# Side-chain recognition at a strand of mandelate racemase

The target was a Paenibacillus mandelate racemase, or possibly one domain of it. Its binding site centered on a C-terminal strand, flanked by charged and hydrophobic side chains.

Target sequence: MSMPHPVDTELDLNHSRIRDSSIRSIELFQLDRLAYQTIQGAAAAQDRTACLLKISSSGVNGWGLCALPVREPQFDFIKWTSVFGKLKGTSVADAIHFVHEHHSDWGLERYTAGKASLMDLASQYEGGRFFSRQSEVCNGLERSYLIDHSDRYFSFL

Starting minibinder, 84 residues: MTYEQDGNTLRLVVEFSDGKVQTFIAEIRDDGYVRMEPEDPSNKAVTARSHAPIREDGKTVAVRFAFISRSGELLEDIVVLPPN

A model of the two together, with the target as the first chain:
Amino acid sequence: MSMPHPVDTELDLNHSRIRDSSIRSIELFQLDRLAYQTIQGAAAAQDRTACLLKISSSGVNGWGLCALPVREPQFDFIKWTSVFGKLKGTSVADAIHFVHEHHSDWGLERYTAGKASLMDLASQYEGGRFFSRQSEVCNGLERSYLIDHSDRYFSFL
Amino acid sequence: MTYEQDGNTLRLVVEFSDGKVQTFIAEIRDDGYVRMEPEDPSNKAVTARSHAPIREDGKTVAVRFAFISRSGELLEDIVVLPPN
Repeated sequence: MSMPHPVDTELDLNHSRIRDSSIRSIELFQLDRLAYQTIQGAAAAQDRTACLLKISSSGVNGWGLCALPVREPQFDFIKWTSVFGKLKGTSVADAIHFVHEHHSDWGLERYTAGKASLMDLASQYEGGRFFSRQSEVCNGLERSYLIDHSDRYFSFL
Repeated sequence: MTYEQDGNTLRLVVEFSDGKVQTFIAEIRDDGYVRMEPEDPSNKAVTARSHAPIREDGKTVAVRFAFISRSGELLEDIVVLPPN
């Protein structure tokens, strides 16, 4: 008996494409206001500094958004973002598992972006569609636009 | 790490302790944003990189660069730009 596919946590991680596709690149963009509004809508309020995460596998991208804790006294952008490098070279299925297992030490914001981007990426392999304006808008933007409208940029390529 | 500046362009030479070297070209755009790309895209000595412009009144006055090698060596520097 098959169950309806839930949006955010119940993708079938046993699908071969999700298990067989490995993460090739990871990019993090600390968005300026213009880029944030382009992605979220012109009327979107930005109360906190936003970080866009792009995870790519086999020419397909997954996107996730979170807040950066820039006001915390020990915040270091390079150290904060560098944990995502542990996902490079792992399968999409293993990366999803890893992010779930490390929820507590990654904290809410890295978990949020990591989960969202990996679920977005995985959904494209299963032929299912999630209605995501964010993913559609982001896929329509040139990488150079995102870099040119980032206050800080980090990449594993 | 060493650099040369010609106008709005920085040429960054990143040398790690194991002797591996990679060069990056960074452009400081008129609107204050930074774009950085490897001079030779086939060179893979750097596995992770970062740039972070430091702005005063919307103008970039310095850039913090960071580079990580395959062995995990981190090199960072702040490049202060001359005033206009």

The binder's fifth strand paired with the target backbone at Y153 and S155. Neighboring binder strands reached target D32, R143 and D148, as well as target D76, I78 and F154. All structures and binding outcomes here were computed predictions, not measurements. Each mutant was made from, and compared with, the best design so far, called the template.

## 1. R49Y/I68W

R49Y/I68W was predicted to bind far worse than the starting design. Binder R49 had paired with the backbone of target S155, and binder I68 had rested against target F154. The aromatic replacements may have fitted poorly, but without a reliable modelled complex neither could be blamed individually.

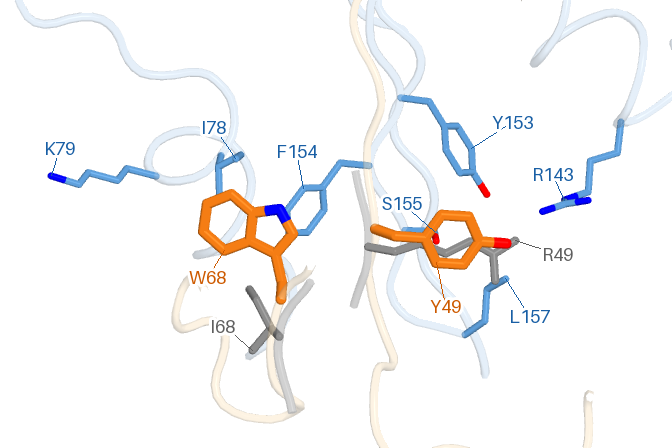
R49Y/I68W laid onto the template's pose, with old side chains gray, new ones orange, and target residues, including I78, R143 and F154, blue. Dashes in these pictures mark polar contacts in a single prediction; only those that persist from model to model count as bonds in the text.

## 2. R49Y/R55N

The calculation strongly disfavored R49Y/R55N. Tyrosine removed a positive charge near target R143, in principle a relief, while asparagine removed the charge that had paired with target D151. The mutant could not be placed with confidence, so its contacts remained unknown.

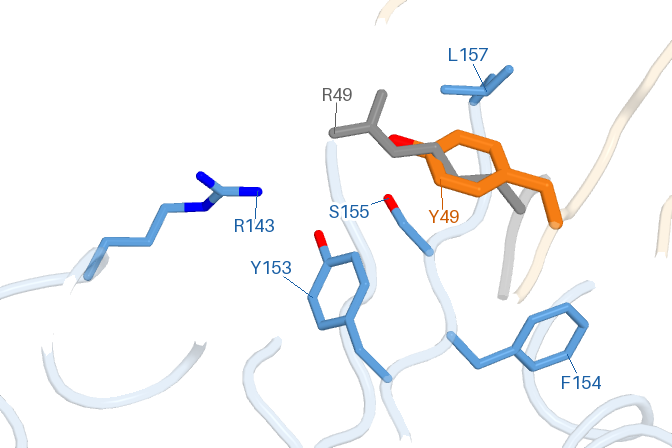
R49Y beside target R143, Y153, S155 and L157.

## 3. Y33R/P82V

The predicted effect of Y33R/P82V was negative. Binder Y33 had hydrogen-bonded to target D32; arginine formed salt bridges with target D32 and D151. Binder R55 lost its own bridge to that D151, suggesting competition between the arginines. Binder position 82, in a loop, made no lasting contact in either form.

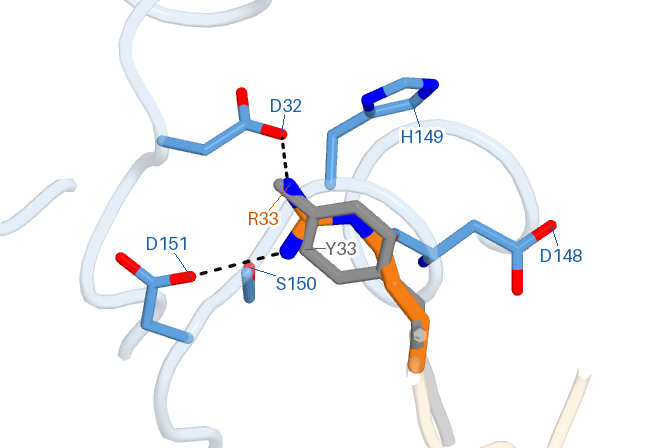
Y33R among target D32, D148, H149 and D151.

## 4. R29K/A52E

R29K/A52E was predicted to bind far better and became the template. Binder A52 had simply touched target R152; glutamate kept that contact and added a salt bridge. Binder K29 preserved the bridge to target D148, without arginine's packing. The new charge pair plausibly explained the gain, although neither substitution was tested alone.

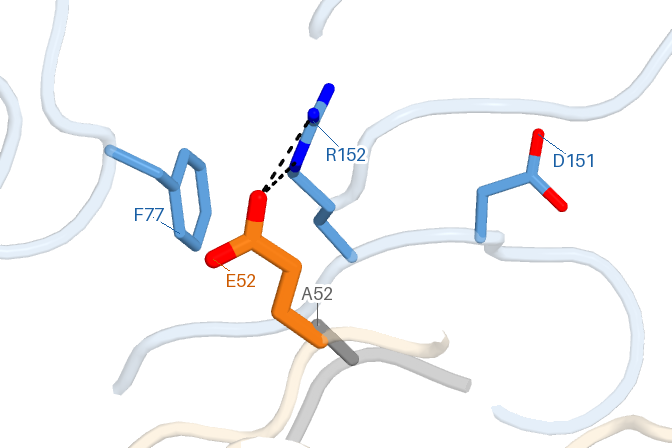
A52E with target F77, D151 and R152.

## 5. R49N/P53N

The predicted effect of R49N/P53N was about neutral, and the template was retained. Binder N49 shed the charge near target R143 and touched target L157. At binder position 53, proline's packing on target D151 gave way to a backbone hydrogen bond. The loss of the bridge between binder R64 and target D76 may have offset these gains.

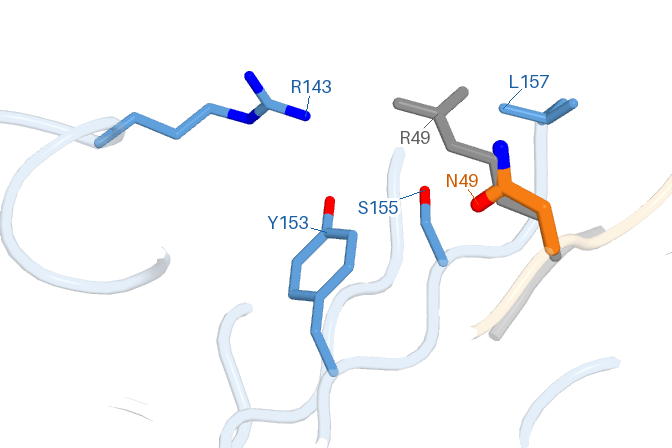
R49N near target R143, Y153, S155 and L157.

## 6. Y33F/T47S

Y33F/T47S was disfavored by the calculation. Lacking tyrosine's hydroxyl, binder F33 lost the hydrogen bond to target D32 and lay against target D148 instead. Binder position 47 only grazed the target before and after, making the lost polar contact the likelier cause.

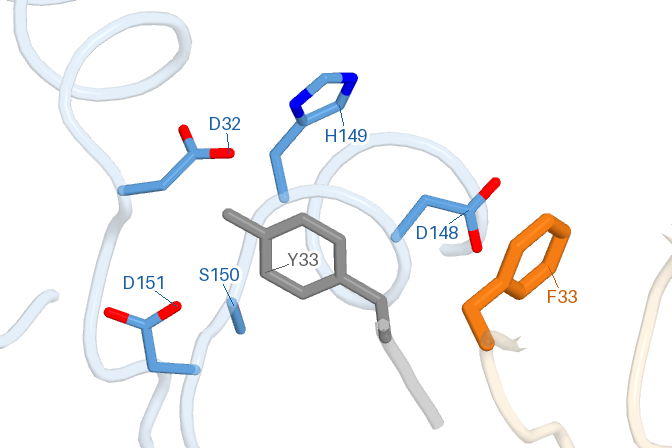
Y33F with target D32, D148, S150 and D151.

## 7. K29H/R64K

K29H/R64K had a strongly negative predicted effect. In the template, binder K29 had bridged to target D148, while binder R64 had engaged target D76 and I78. Histidine is mostly uncharged, and lysine lacks arginine's broad guanidinium group, so either contact could have suffered. No dependable pose emerged to show which.

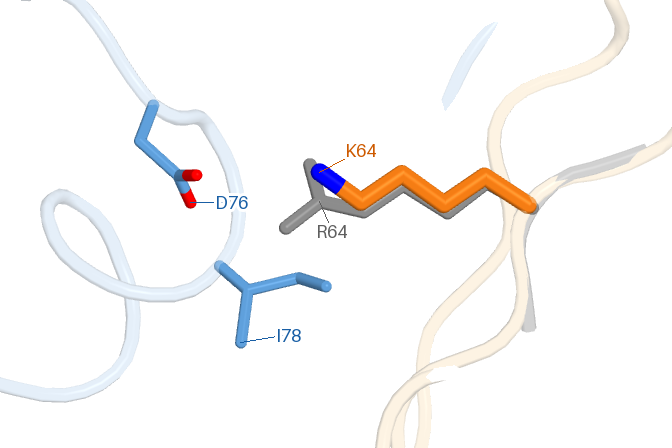
R64K laid onto the template's pose beside target D76 and I78.

## 8. R49T/R55T

R49T/R55T was predicted to bind much worse. Binder T49 kept its backbone pairing and touched target L157, as asparagine had in mutant 5, and binder R64 again lost its salt bridge. Here, however, binder T55 also gave up arginine's hold on target D151. The comparison suggested that threonine was too short for that position.

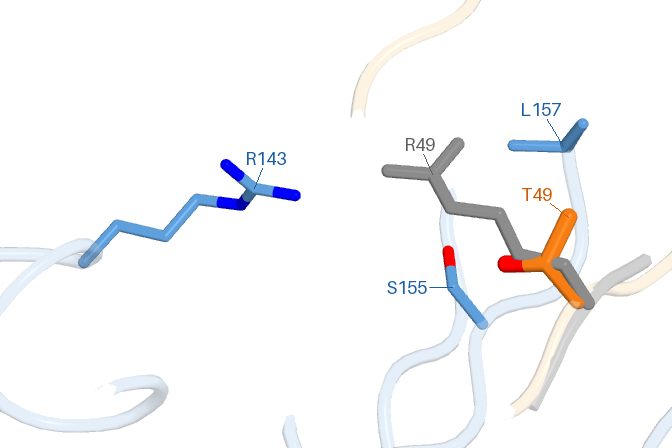
R49T beside target R143, S155 and L157.

## 9. A48K/R64K

The calculation heavily disfavored A48K/R64K. Binder A48 had nestled against target F154 and F156, an aromatic surface probably ill suited to a long, charged lysine. Yet the model gave no trustworthy complex, and R64K, shared with mutant 7, could also have been responsible.

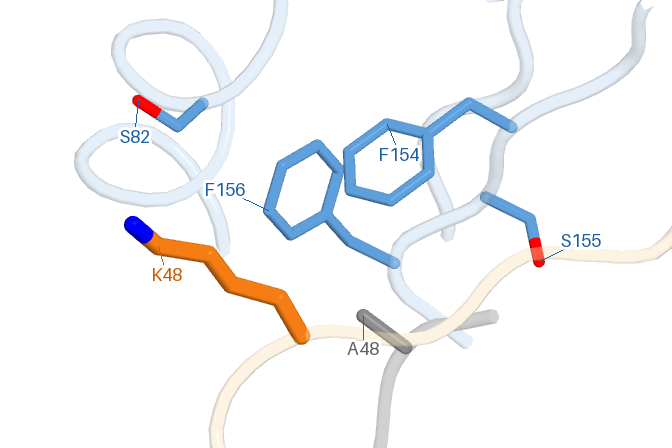
A48K with target S82, F154, S155 and F156.

## 10. Y33R/P53N

Y33R/P53N was favored by the calculation and carried forward. Binder R33 lay against target D148, giving up tyrosine's hydrogen bond to target D32. Binder N53, which has the amide hydrogen that proline lacks, bonded to the backbone of target D151, while binder T47 paired with target L157. Longer strand pairing may have helped, but each substitution had appeared earlier without a net gain, so context seemed to matter.

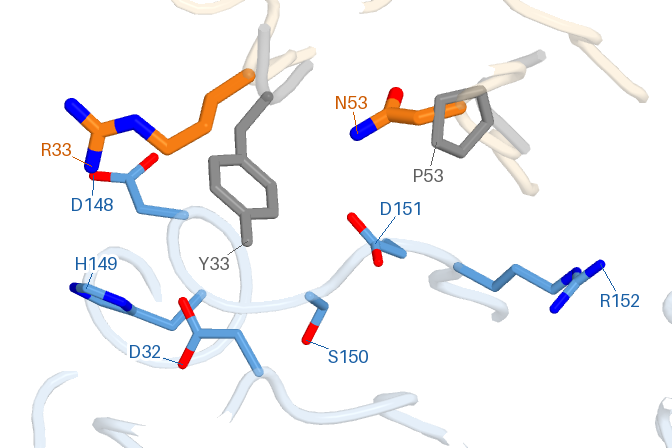
Y33R/P53N among target D32, D148, D151 and R152.

## 11. T47S/R55Y

The predicted effect of T47S/R55Y was positive, making it the new template. Binder S47 kept threonine's backbone bond to target L157, against which binder F24 and V46 now settled. Binder Y55 replaced the salt bridge to target D151 with a hydrogen bond and packing. Reaching that aspartate apparently mattered more than carrying a positive charge.

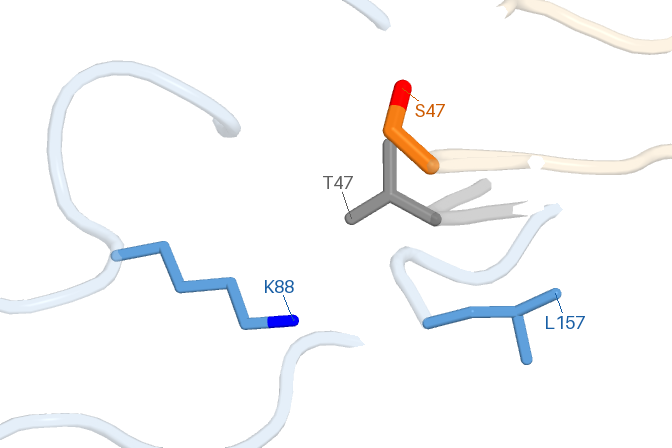
T47S near target K88 and L157.

## 12. K29R/H51Y

K29R/H51Y was predicted to bind worse. Binder R29 maintained the bridge to target D148, and binder Y51 kept histidine's contacts with target Y153 while adding a hydrogen bond to the backbone of target I147. However, binder F24, V46 and S47 lost their contacts with target L157, which may have outweighed the local gain.

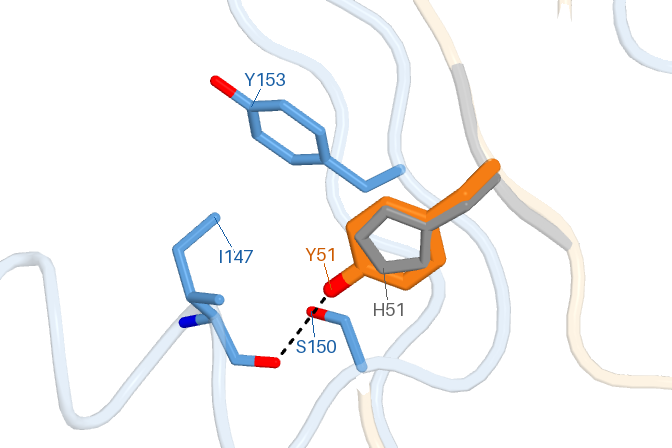
H51Y with target I147, S150 and Y153.

## 13. S50T/H51Y

S50T/H51Y was strongly disfavored by the calculation. Binder T50 added target F77 to serine's contact with target F154, and binder Y51 stayed on target Y153. Binder F24 and V46 again parted from target L157. The bulkier side chains may have disturbed the strand's fit, though the contacts did not explain so large a penalty.

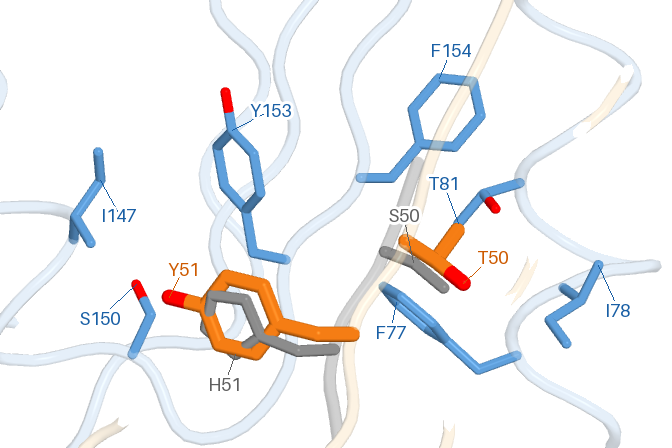
S50T/H51Y among target F77, I78, I147, Y153 and F154.

## 14. R35G/E52I

For R35G/E52I, the predicted effect was large and negative. Glycine abolished the salt bridge from binder R35 to target D148, and isoleucine touched target R152 without complementing its charge as glutamate had. The binder shifted on the target. Lost charge pairing was a likely cause, and glycine may also have loosened its strand.

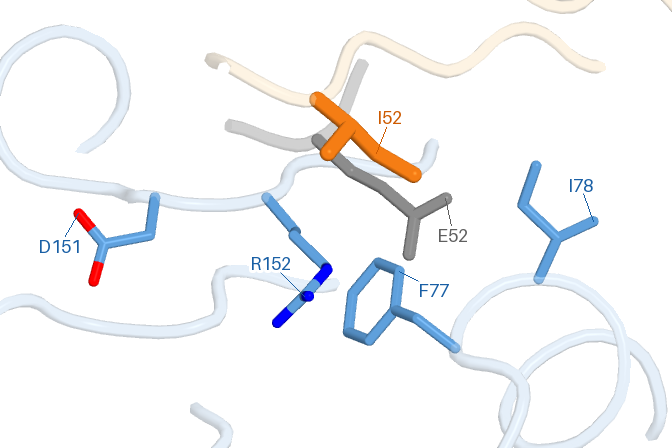
E52I beside target F77, I78, D151 and R152.

## 15. R33W/E37L

R33W/E37L was predicted to bind worse than the template. Binder W33 lay against target I147 and D148, but forfeited arginine's bridge to target D32. Binder L37 lost glutamate's bridge to target R143 and found no steady partner. Hydrophobic bulk seemed a poor exchange for charge pairing here.

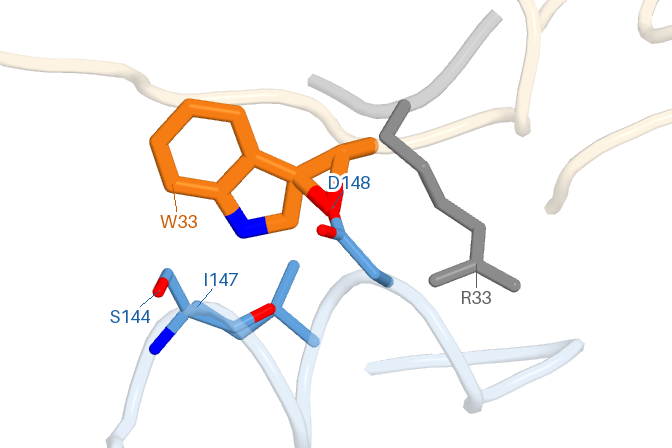
R33W, with the old binder laid onto the new pose, near target S144, I147 and D148.

## The resulting design and the target's preferences

Mutant 11 was the best design overall. It carried R29K/Y33R/T47S/A52E/P53N/R55Y and was predicted to bind far better than the start, through a confidently modelled interface.

Final sequence: MTYEQDGNTLRLVVEFSDGKVQTFIAEIKDDGRVRMEPEDPSNKAVSARSHENIYEDGKTVAVRFAFISRSGELLEDIVVLPPN

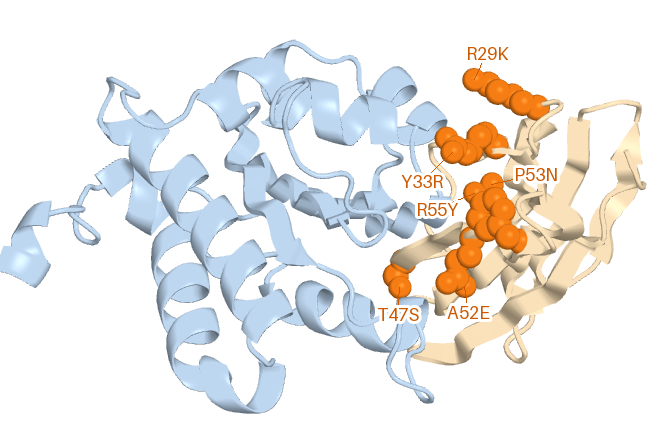
The whole final complex, with the target pale blue, the binder pale orange, and side chains that differ from the start as orange spheres.

The predictions favored a binder strand whose positions 47, 49, 51 and 53 paired with the target backbone from L157 to D151. Small residues at binder positions 48 and 50 suited the surface around target F154. Nearby hydrophobic side chains covered target L157 (binder F24 and V46) and target I78 (binder A66 and L74).

Around this core, the calculation favored complementary polar groups: binder E52 for target R152, binder E37 for target R143, binder K29 and R35 for target D148, and binder R64 for target D76. Binder position 55 did best with a side chain long enough to engage target D151, while arginine at binder position 33 was favored only alongside N53.

Because substitutions came in pairs, individual effects remained inferences. With that caution, the predictions favored avoiding the loss of these polar partners, lysine at binder position 48 or 64, tyrosine at 49 or 51, and added bulk at 50 or 68.